# Reading the interface between a minibinder and SoxY

The starting design is a 67-residue minibinder that lays its fourth strand along the sulfur oxidation protein SoxY from Hyphomicrobiales, with neighboring strands and a helix adding contacts.

The SoxY target sequence: MSLTRRHMLTRTIGTAACALALLAPKRMQAADGVQDFVWRLTGRAATPSDRLRLMMPAEFSTGYTVPMDISIDSPMTKSDHVKSVRVFAPKNPLVEVAQFHFVPERSLPRVSTRVRLAAPQHVVALAEMSDGSLLMAKAWVTVATNGCL

The starting binder sequence: MLSLEEAKKIIDSFGEVLDKDIEKVGEDEDSERYNLYVKTTKGTIVIGFIYDKEEGEFKFAFYMELD

In silico complex, binder last:
Amino acid sequence: MSLTRRHMLTRTIGTAACALALLAPKRMQAADGVQDFVWRLTGRAATPSDRLRLMMPAEFSTGYTVPMDISIDSPMTKSDHVKSVRVFAPKNPLVEVAQFHFVPERSLPRVSTRVRLAAPQHVVALAEMSDGSLLMAKAWVTVATNGCL
Amino acid sequence: MLSLEEAKKIIDSFGEVLDKDIEKVGEDEDSERYNLYVKTTKGTIVIGFIYDKEEGEFKFAFYMELD
């Protein structure tokens, strides 16, 4: 049995090359819209995570004061906490609409506020965690002027 | 009370306070949520608080700097 010759022929017959190419496009397509946006703005890759919840109405009658609630699953200790959350609205004239800071051991990891959205879009939240990881969540929000909705 | 001390430390780092305003921004069965807007000589700070209805206490949530 020639393991080396069989092994090379199996790898060389393109299964490995096709598998790598298939994995790369699939993975990039799954995160392309938001991941590419995040990378261009921050130079960092972000991980979609249920630990970061971005709660916004799917439809709102005006873009001037859209409710936004953010929650981060964190014990808020010195060693394990959220440092900040940045919020982006890609269709706004000023894309970064808010940045919230948290203090370990003192803050509850929650935000309730209102934001301005210029158009229907995905709002993107990024949470920078104490371990250096960057968590991501998104929400689609439809807003309209008076008379349309 | 402890959350108010953290707010004071943050506000003091921004210089002289020129104005303050508070806005209730949410409520559910267990909590009320408030944002304190503090205008200072170095900019406006927003400080988020959560009022815990069961404990009867305000707890510090976040701060944000406005230009």
């Amino acid at each position: 049995m020639s393991l080396t010759r069989r092994h090379m022929l199996t790898r060389t017959i393109g299964t490995a090359a096709c598998a790598l190419a298939l994995l790369a496009p699939k993975r990039m397509q799954a995160a392309d819209g938001v991941q590419d946006f995040v990378w261009r703005l921050t130079g960092r890759a972000a991980t979609p995570s249920d630990r970061l919840r971005l709660m916004m109405p799917a439809e709102f009658s005006t873009g001037y004061t859209v409710p936004m609630d953010i929650s981060i699953d964190s014990p808020m200790t010195k060693s394990d906490h959220v440092k900040s959350v940045r919020v982006f609205a890609p269709k706004n004239p000023l894309v970064e609409v808010a940045q919230f800071h948290f203090v370990p051991e003192r803050s509850l990891p929650r935000v309730s506020t209102r934001v301005r959205l210029a158009a229907p879009q995905h709002v993107v939240a990024l949470a920078e965690m104490s371990d250096g990881s960057l968590l991501m969540a998104k929400a689609w929000v439809t807003v309209a002027t008076n008379g349309c909705l | 009370m402890l959350s108010l001390e953290e707010a004071k430390k943050i506000i003091d780092s921004f210089g002289e306070v020129l104005d303050k305003d508070i806005e209730k921004v949410g409520e559910d069965e267990d909590s009320e949520r408030y944002n304190l807007y503090v205008k200072t000589t170095k900019g406006t700070i927003v400080i988020g608080f959560i009022y815990d209805k069961e404990e009867g206490e305000f707890k510090f949530a976040f701060y944000m700097e406005l230009d």

On that strand, Phe60 and Tyr63 form backbone hydrogen bonds with the target's Leu108 and His101, respectively, while the binder's Phe62 and Met64 rest against the surface around target Phe100. From the second strand, Arg33 and Asn35 reach the target's Ser112, and on the helix, Glu6 forms a salt bridge with target Arg106.

All structures and outcomes here are computed predictions, and none comes from an experiment. Each mutant is made from the best binder so far, called the reference, and its substitutions carry forward only if it becomes the new reference.

## 1. Phe62 to Leu and Tyr63 to Phe

What happens to binding when the binder carries Phe62 to Leu and Tyr63 to Phe? It is predicted to deteriorate sharply.

In the reference, Phe62 nestles against the target's Phe100, Phe102 and Val111, and binder Tyr63 lies against target His101. The mutant shrinks one side chain, removes a hydroxyl from the other and cannot be placed reliably on SoxY. Either substitution could be responsible.

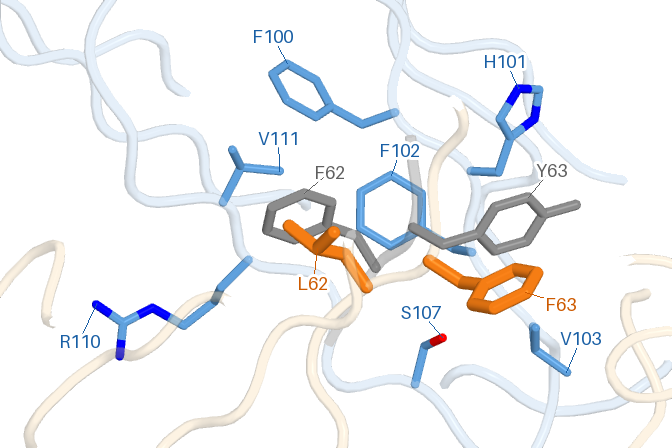
Phe62 to Leu and Tyr63 to Phe are overlaid on the reference pose, with old side chains gray, new ones orange and target residues, including Phe100, His101 and Phe102, blue. Throughout, dashed lines are the polar contacts of just the one model drawn; some don't hold up in repeat predictions, and the text doesn't count them.

## 2. Lys20 to Met

Is Lys20 to Met positive, negative or null for affinity? Strongly positive, the prediction says, and this mutant becomes the reference.

Position 20 is on the first strand, where neither lysine nor methionine keeps up any contact with SoxY. The substitution removes a positive charge, but the contacts do not explain the gain.

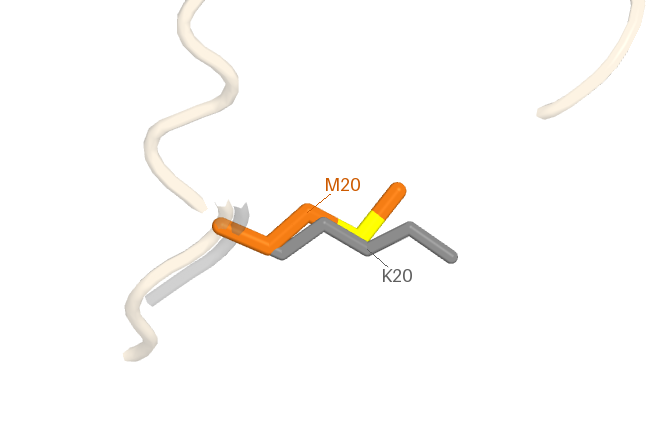
Lys20 to Met is shown with no target residue near enough to draw.

## 3. Phe60 to Gln and Phe62 to Leu

Is binding tighter or looser after Phe60 to Gln and Phe62 to Leu? Far looser, as modelled.

Phe60 normally covers the target's loop residues Val103, Arg106 and Ser107. With two aromatic rings gone from the fourth strand, no convincing complex emerges. Lost nonpolar packing is a plausible cause, though the two effects cannot be separated.

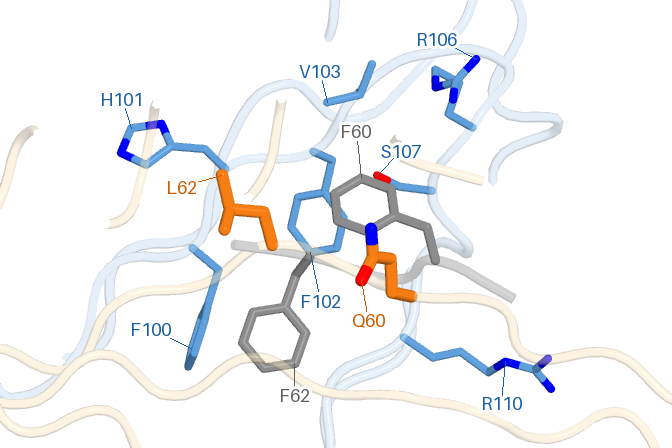
Phe60 to Gln and Phe62 to Leu appear near target Phe100, Phe102, Val103 and Arg106.

## 4. Glu6 to Ile

Does Glu6 to Ile bring about stronger binding than the reference? Yes, stronger binding is predicted, and Ile6 joins Met20 in the new reference.

Before this substitution, Glu6 touches the target's Arg106 but no longer shows the salt bridge of the starting design. Isoleucine makes no lasting contact with SoxY, so no new interaction accounts for the improvement.

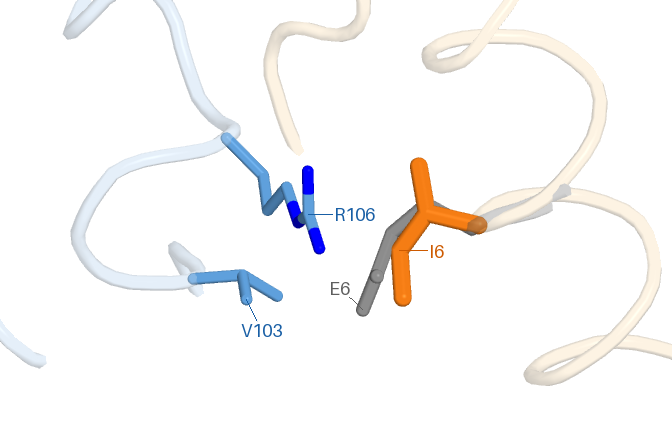
Glu6 to Ile is drawn with target Val103 and Arg106.

## 5. Met64 to Val

How does binding respond to Met64 to Val? It is expected to deteriorate greatly.

From the fourth strand, methionine stretches across the target's Ala98, Gln99 and Phe100. Valine keeps the latter two contacts and loses the first. This suggests that a short side chain, branched close to the backbone, lacks the reach this position needs.

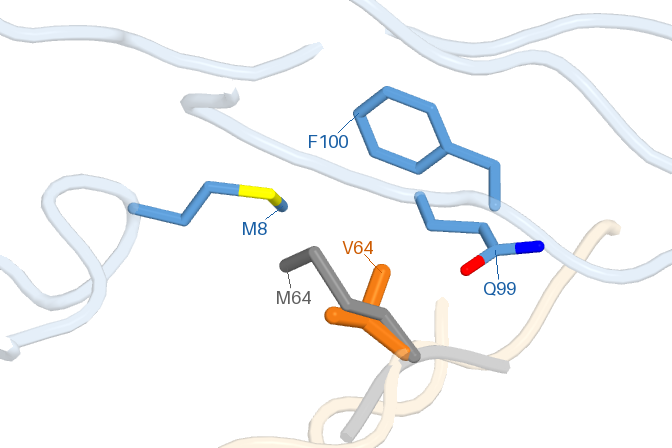
Met64 to Val is shown near target Met8, Gln99 and Phe100, with the old binder laid onto the new pose.

## 6. Phe62 to Ile

Would you rate Phe62 to Ile as positive, negative or null for affinity? Heavily negative, by prediction.

Isoleucine is hydrophobic, yet the mutant finds no dependable position on SoxY. The patch formed by the target's Phe100, Phe102 and Val111 seems to need more than a greasy partner, perhaps the broad, flat face of a ring.

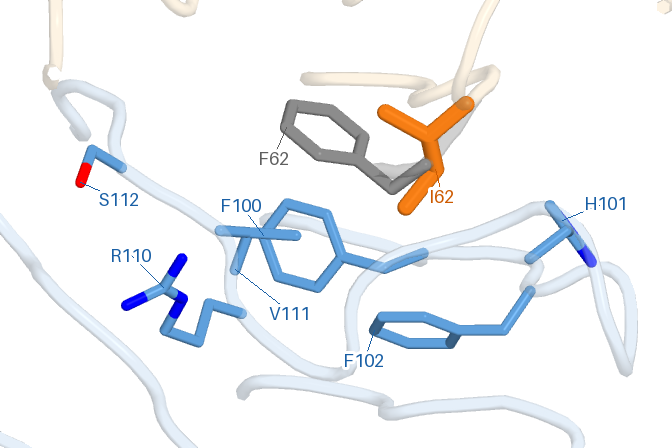
Phe62 to Ile appears with target Phe100, Phe102 and Val111.

## 7. Ala61 to Leu and Phe62 to Asp

Tighter or looser binding after Ala61 to Leu and Phe62 to Asp? Much looser binding is predicted.

In the reference, the backbone of Ala61 hydrogen bonds to target Ser107. The mutant adds bulk there and puts a charge where the neighboring ring met a nonpolar patch. Its placement is uncertain, and either substitution might be the cause.

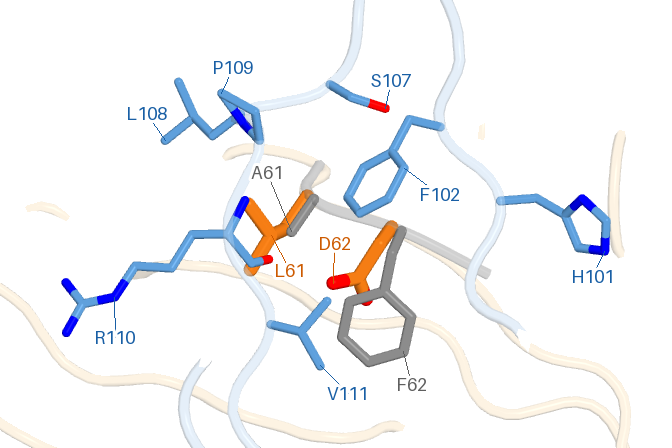
Ala61 to Leu and Phe62 to Asp are overlaid on the reference pose near target Phe102, Ser107, Leu108 and Val111.

## 8. Arg33 to Tyr

Does Arg33 to Tyr strengthen binding? No; predicted binding roughly matches the reference, which keeps its arginine.

Arg33 forms a salt bridge with target Asp69 and a hydrogen bond with target Ser112, but also sits near the like charge of target Arg110. Tyrosine retains only the packing against that serine, while the binder's Val25 and Asn35 shift their contacts from target Ser112 to Thr113. Relief from repulsion may offset the lost attractions.

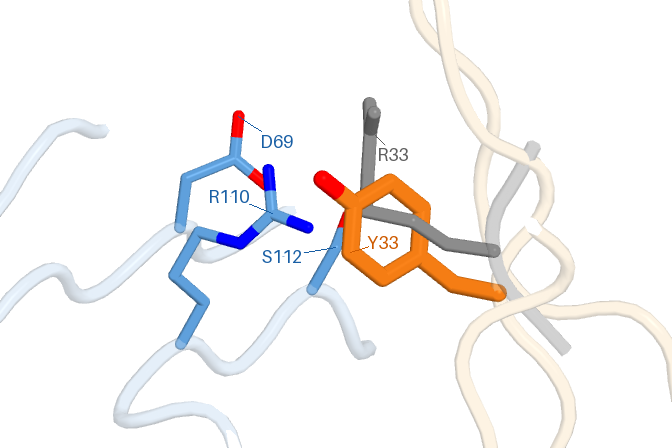
Arg33 to Tyr is drawn with target Asp69, Arg110 and Ser112.

## 9. Asn35 to Phe and Phe62 to Glu

What happens to binding with Asn35 to Phe and Phe62 to Glu? It deteriorates severely in the prediction.

Asn35 hydrogen bonds to the backbone of target Ser112, which a phenylalanine side chain cannot do. Glutamate at position 62 would bring a charge against hydrophobic residues. Both could contribute to the lack of a well-defined complex.

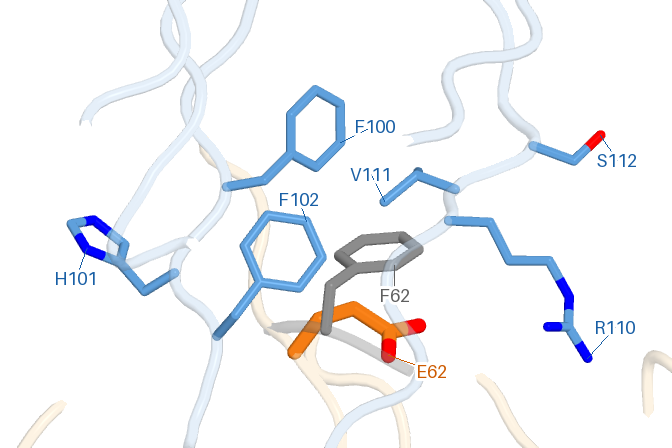
Phe62 to Glu, one of the two substitutions, appears near target Phe100, Phe102 and Val111.

## 10. Ala61 to Leu

Is Ala61 to Leu alone positive, negative or null for affinity? The computed effect is strongly negative.

Even with Phe62 intact, the binder has no reliable placement. Alanine's hydrogen bond to target Ser107 uses the backbone, which leucine also has, so size is the likelier problem. A larger side chain may prevent the strand from approaching closely.

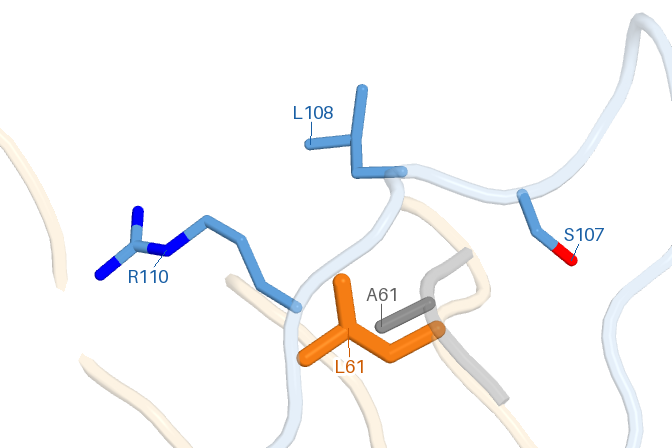
Ala61 to Leu is shown with target Ser107, Leu108 and Arg110.

## 11. Leu2 to Gln and Ala61 to Tyr

Do Leu2 to Gln and Ala61 to Tyr make binding tighter or looser? Far looser, according to the model.

Leu2 lies in a loop with no persistent target contact, whereas Ala61 sits right beside target Ser107. The mutant has no trustworthy bound arrangement. Crowding by tyrosine would fit the leucine result at position 61, although Gln2 may also play a part.

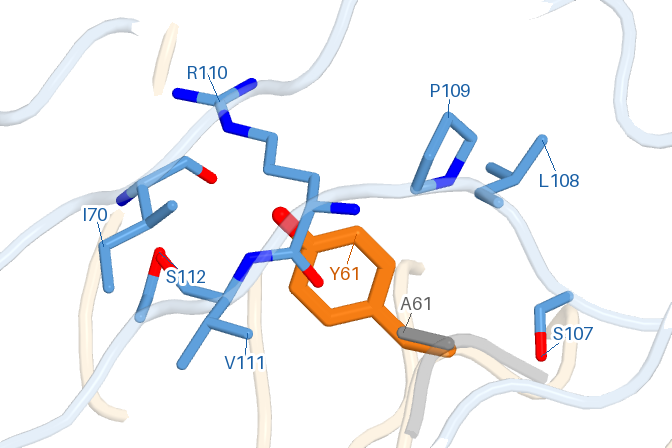
Ala61 to Tyr is overlaid on the reference pose near target Ser107, Leu108, Pro109 and Arg110.

## 12. Ser31 to Asp and Met64 to Tyr

Do Ser31 to Asp and Met64 to Tyr bring about stronger binding? Yes, predicted binding strengthens, and both enter the reference.

On the second strand, Ser31 only grazes target Arg110, while aspartate forms a salt bridge with it. Tyr64 gives up target Gln99 but still reaches target Ala98 and Phe100. The binder's Asn35 also gains packing and a hydrogen bond with target Thr113. The charge pair is an appealing explanation, but neither substitution is tested alone.

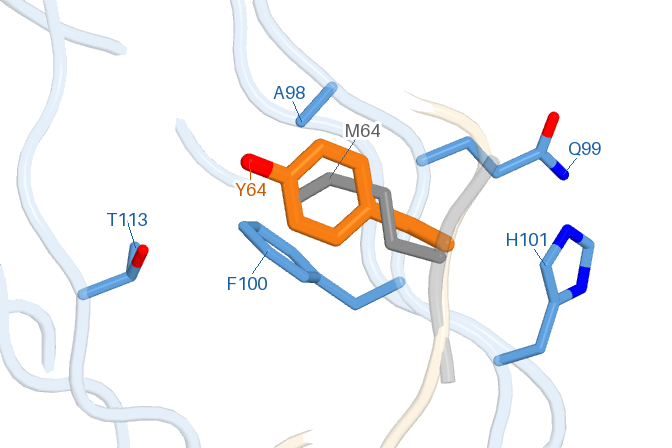
Met64 to Tyr appears with target Ala98, Gln99, Phe100 and Thr113.

## 13. Asp31 to Ser and Arg33 to Tyr

What becomes of binding with Asp31 to Ser and Arg33 to Tyr? It is predicted to deteriorate.

The salt bridges to the target's Arg110 and Asp69 both disappear, and binder Asn35 stops packing against target Thr113. Tyr33 touches target Ser112 and Arg110 and hydrogen bonds to the latter, apparently without making up the loss. Since Arg33 to Tyr alone is about neutral in an earlier reference, the result points toward a useful role for Asp31.

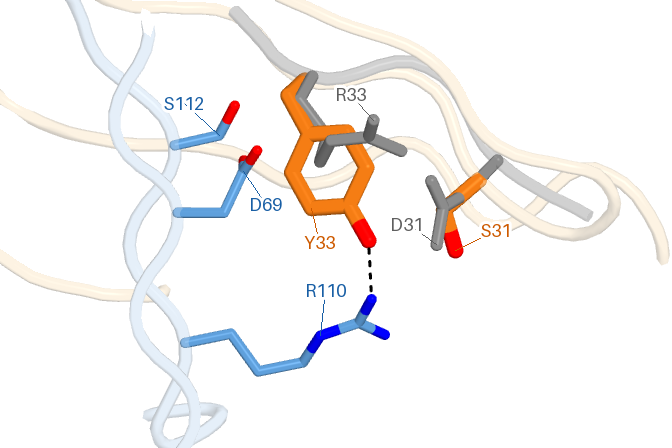
Asp31 to Ser and Arg33 to Tyr are drawn with target Asp69, Arg110 and Ser112.

## 14. Phe62 to Leu and Tyr64 to His

Are Phe62 to Leu and Tyr64 to His positive, negative or null for affinity? Very negative, as computed.

Both original rings lean on target Phe100. Leucine is not aromatic, and histidine is smaller and more polar than tyrosine, so that shared packing may suffer. The mutant's position is too uncertain to show which substitution matters more.

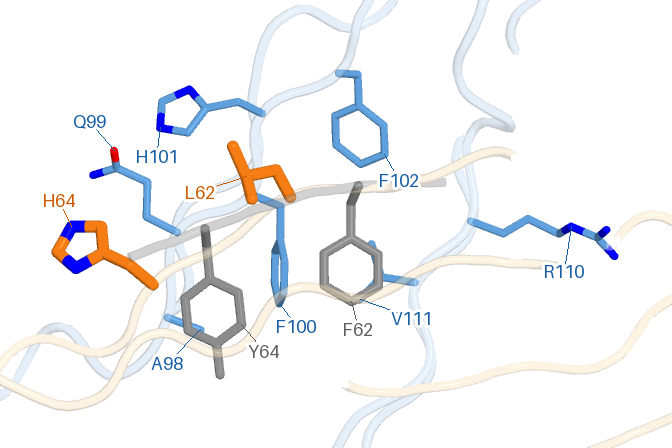
Phe62 to Leu and Tyr64 to His appear near target Ala98, Phe100, Phe102 and Val111.

## 15. Phe62 to Tyr

Tighter or looser binding after Phe62 to Tyr? Looser, the model predicts.

The ring still meets the target's Phe100, Phe102 and Val111, and tyrosine adds a hydrogen bond to the backbone of target Ser112. However, binder Asn35 loses its own bond to that backbone and its packing against target Thr113. The new hydroxyl may displace an existing interaction, so an extra polar group need not be a net gain.

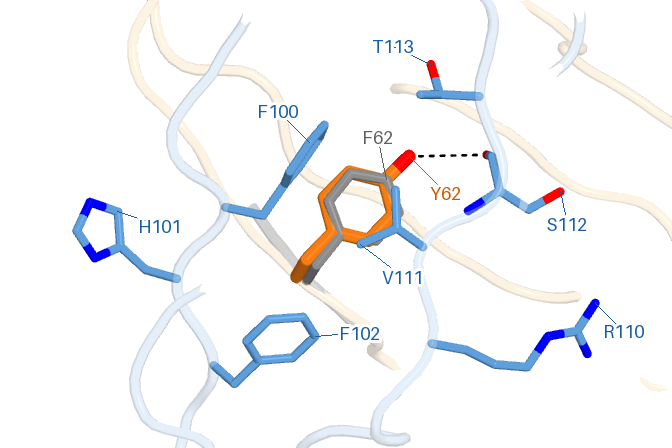
Phe62 to Tyr is shown with target Phe100, Phe102, Val111, Ser112 and Thr113.

## 16. Phe60 to Arg and Tyr63 to Phe

Do Phe60 to Arg and Tyr63 to Phe give stronger binding than the reference? No, modelled binding weakens drastically.

No clear bound arrangement remains. Arginine puts a positive charge where Phe60 rested against the target's Val103 and Arg106, which could cost packing and add repulsion. Tyr63 to Phe looks milder, since the backbone bond to target His101 needs no hydroxyl, but its effect is not isolated.

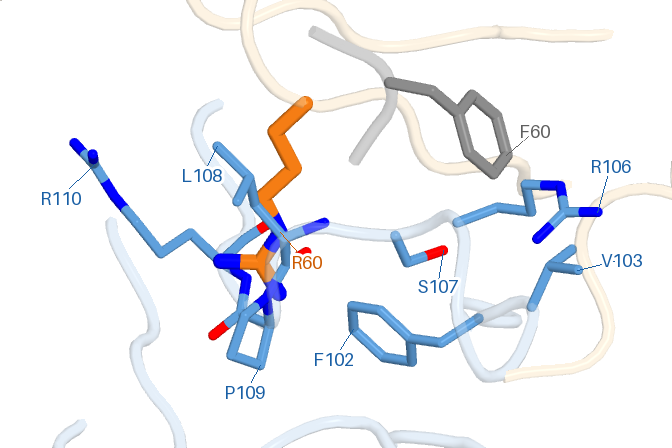
Phe60 to Arg is overlaid on the reference pose near target Val103, Arg106 and Ser107.

## 17. Tyr64 to Ile

What happens to binding when the binder carries Tyr64 to Ile? A large deterioration is predicted.

Isoleucine keeps target Phe100 but misses target Ala98, and binder Asn35 loses its packing against target Thr113. Valine at this position misses the same alanine, which supports the idea that reach matters here.

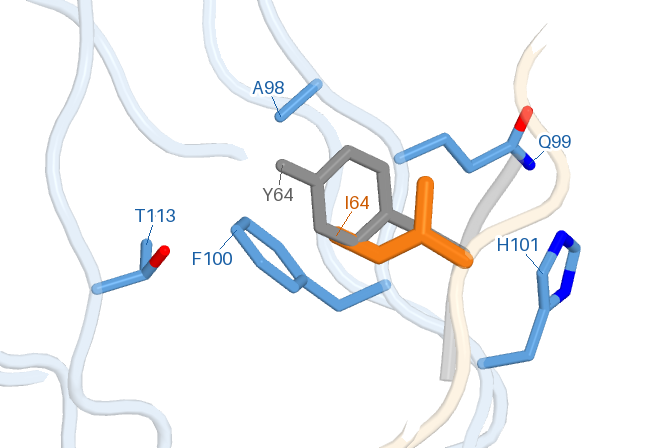
Tyr64 to Ile is drawn with target Ala98, Phe100 and Thr113.

## 18. Phe62 to Leu

Is Phe62 to Leu by itself positive, negative or null for affinity? Sharply negative, by prediction.

Without the ring against the target's Phe100, Phe102 and Val111, the binder again has no convincing placement. This substitution could therefore be enough to explain the double mutants that contain it, though their other substitutions are not necessarily harmless.

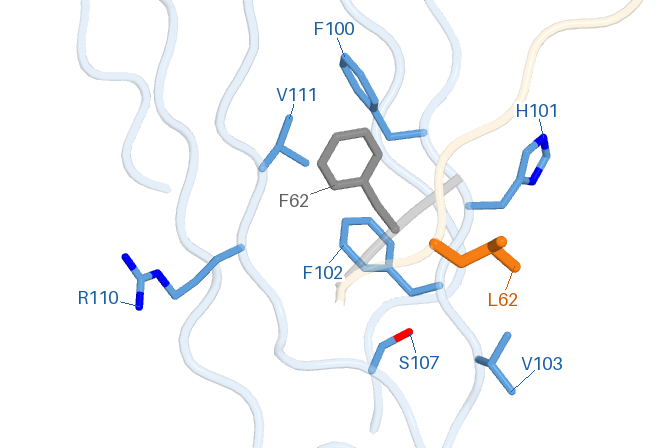
Phe62 to Leu is overlaid on the reference pose near target Phe100, Phe102 and Val111.

## What SoxY wants from a binder

The best design is mutant 12, which carries Lys20 to Met, Glu6 to Ile, Ser31 to Asp and Met64 to Tyr. Its interface is modelled with confidence, and it is predicted to bind far better than the starting design.

Its sequence: MLSLEIAKKIIDSFGEVLDMDIEKVGEDEDDERYNLYVKTTKGTIVIGFIYDKEEGEFKFAFYYELD

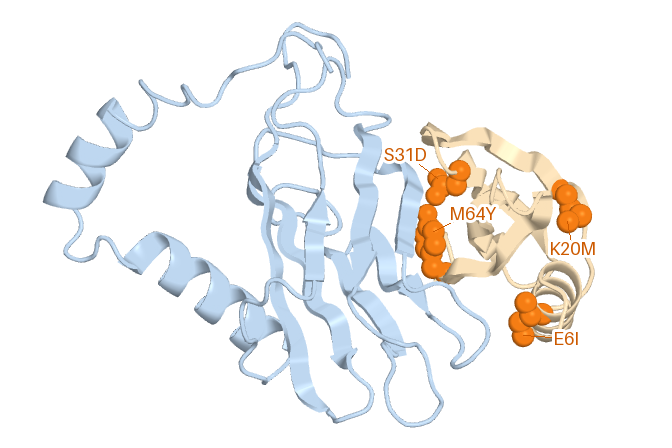
The final complex shows the target in pale blue, the binder in pale orange and the side chains that differ from the start as orange spheres.

The predictions favor a fourth strand that hydrogen bonds to the target's backbone and presents phenylalanine at position 62 to the target's Phe100, Phe102 and Val111. They prefer a small alanine at 61 and a far-reaching methionine or tyrosine at 64. Keeping Phe60 and Tyr63 also looks prudent, though both are changed only in double mutants.

On the second strand, the favored design pairs Asp31 with target Arg110 and keeps Asn35 bonded to target Ser112 and Thr113, while binder position 33 appears more tolerant. Met20 and Ile6 help the binder for reasons the contacts do not reveal.

The predictions disfavor bulk at 61, valine or isoleucine at 64, and every replacement tried at 62, where even an added hydroxyl carries a cost.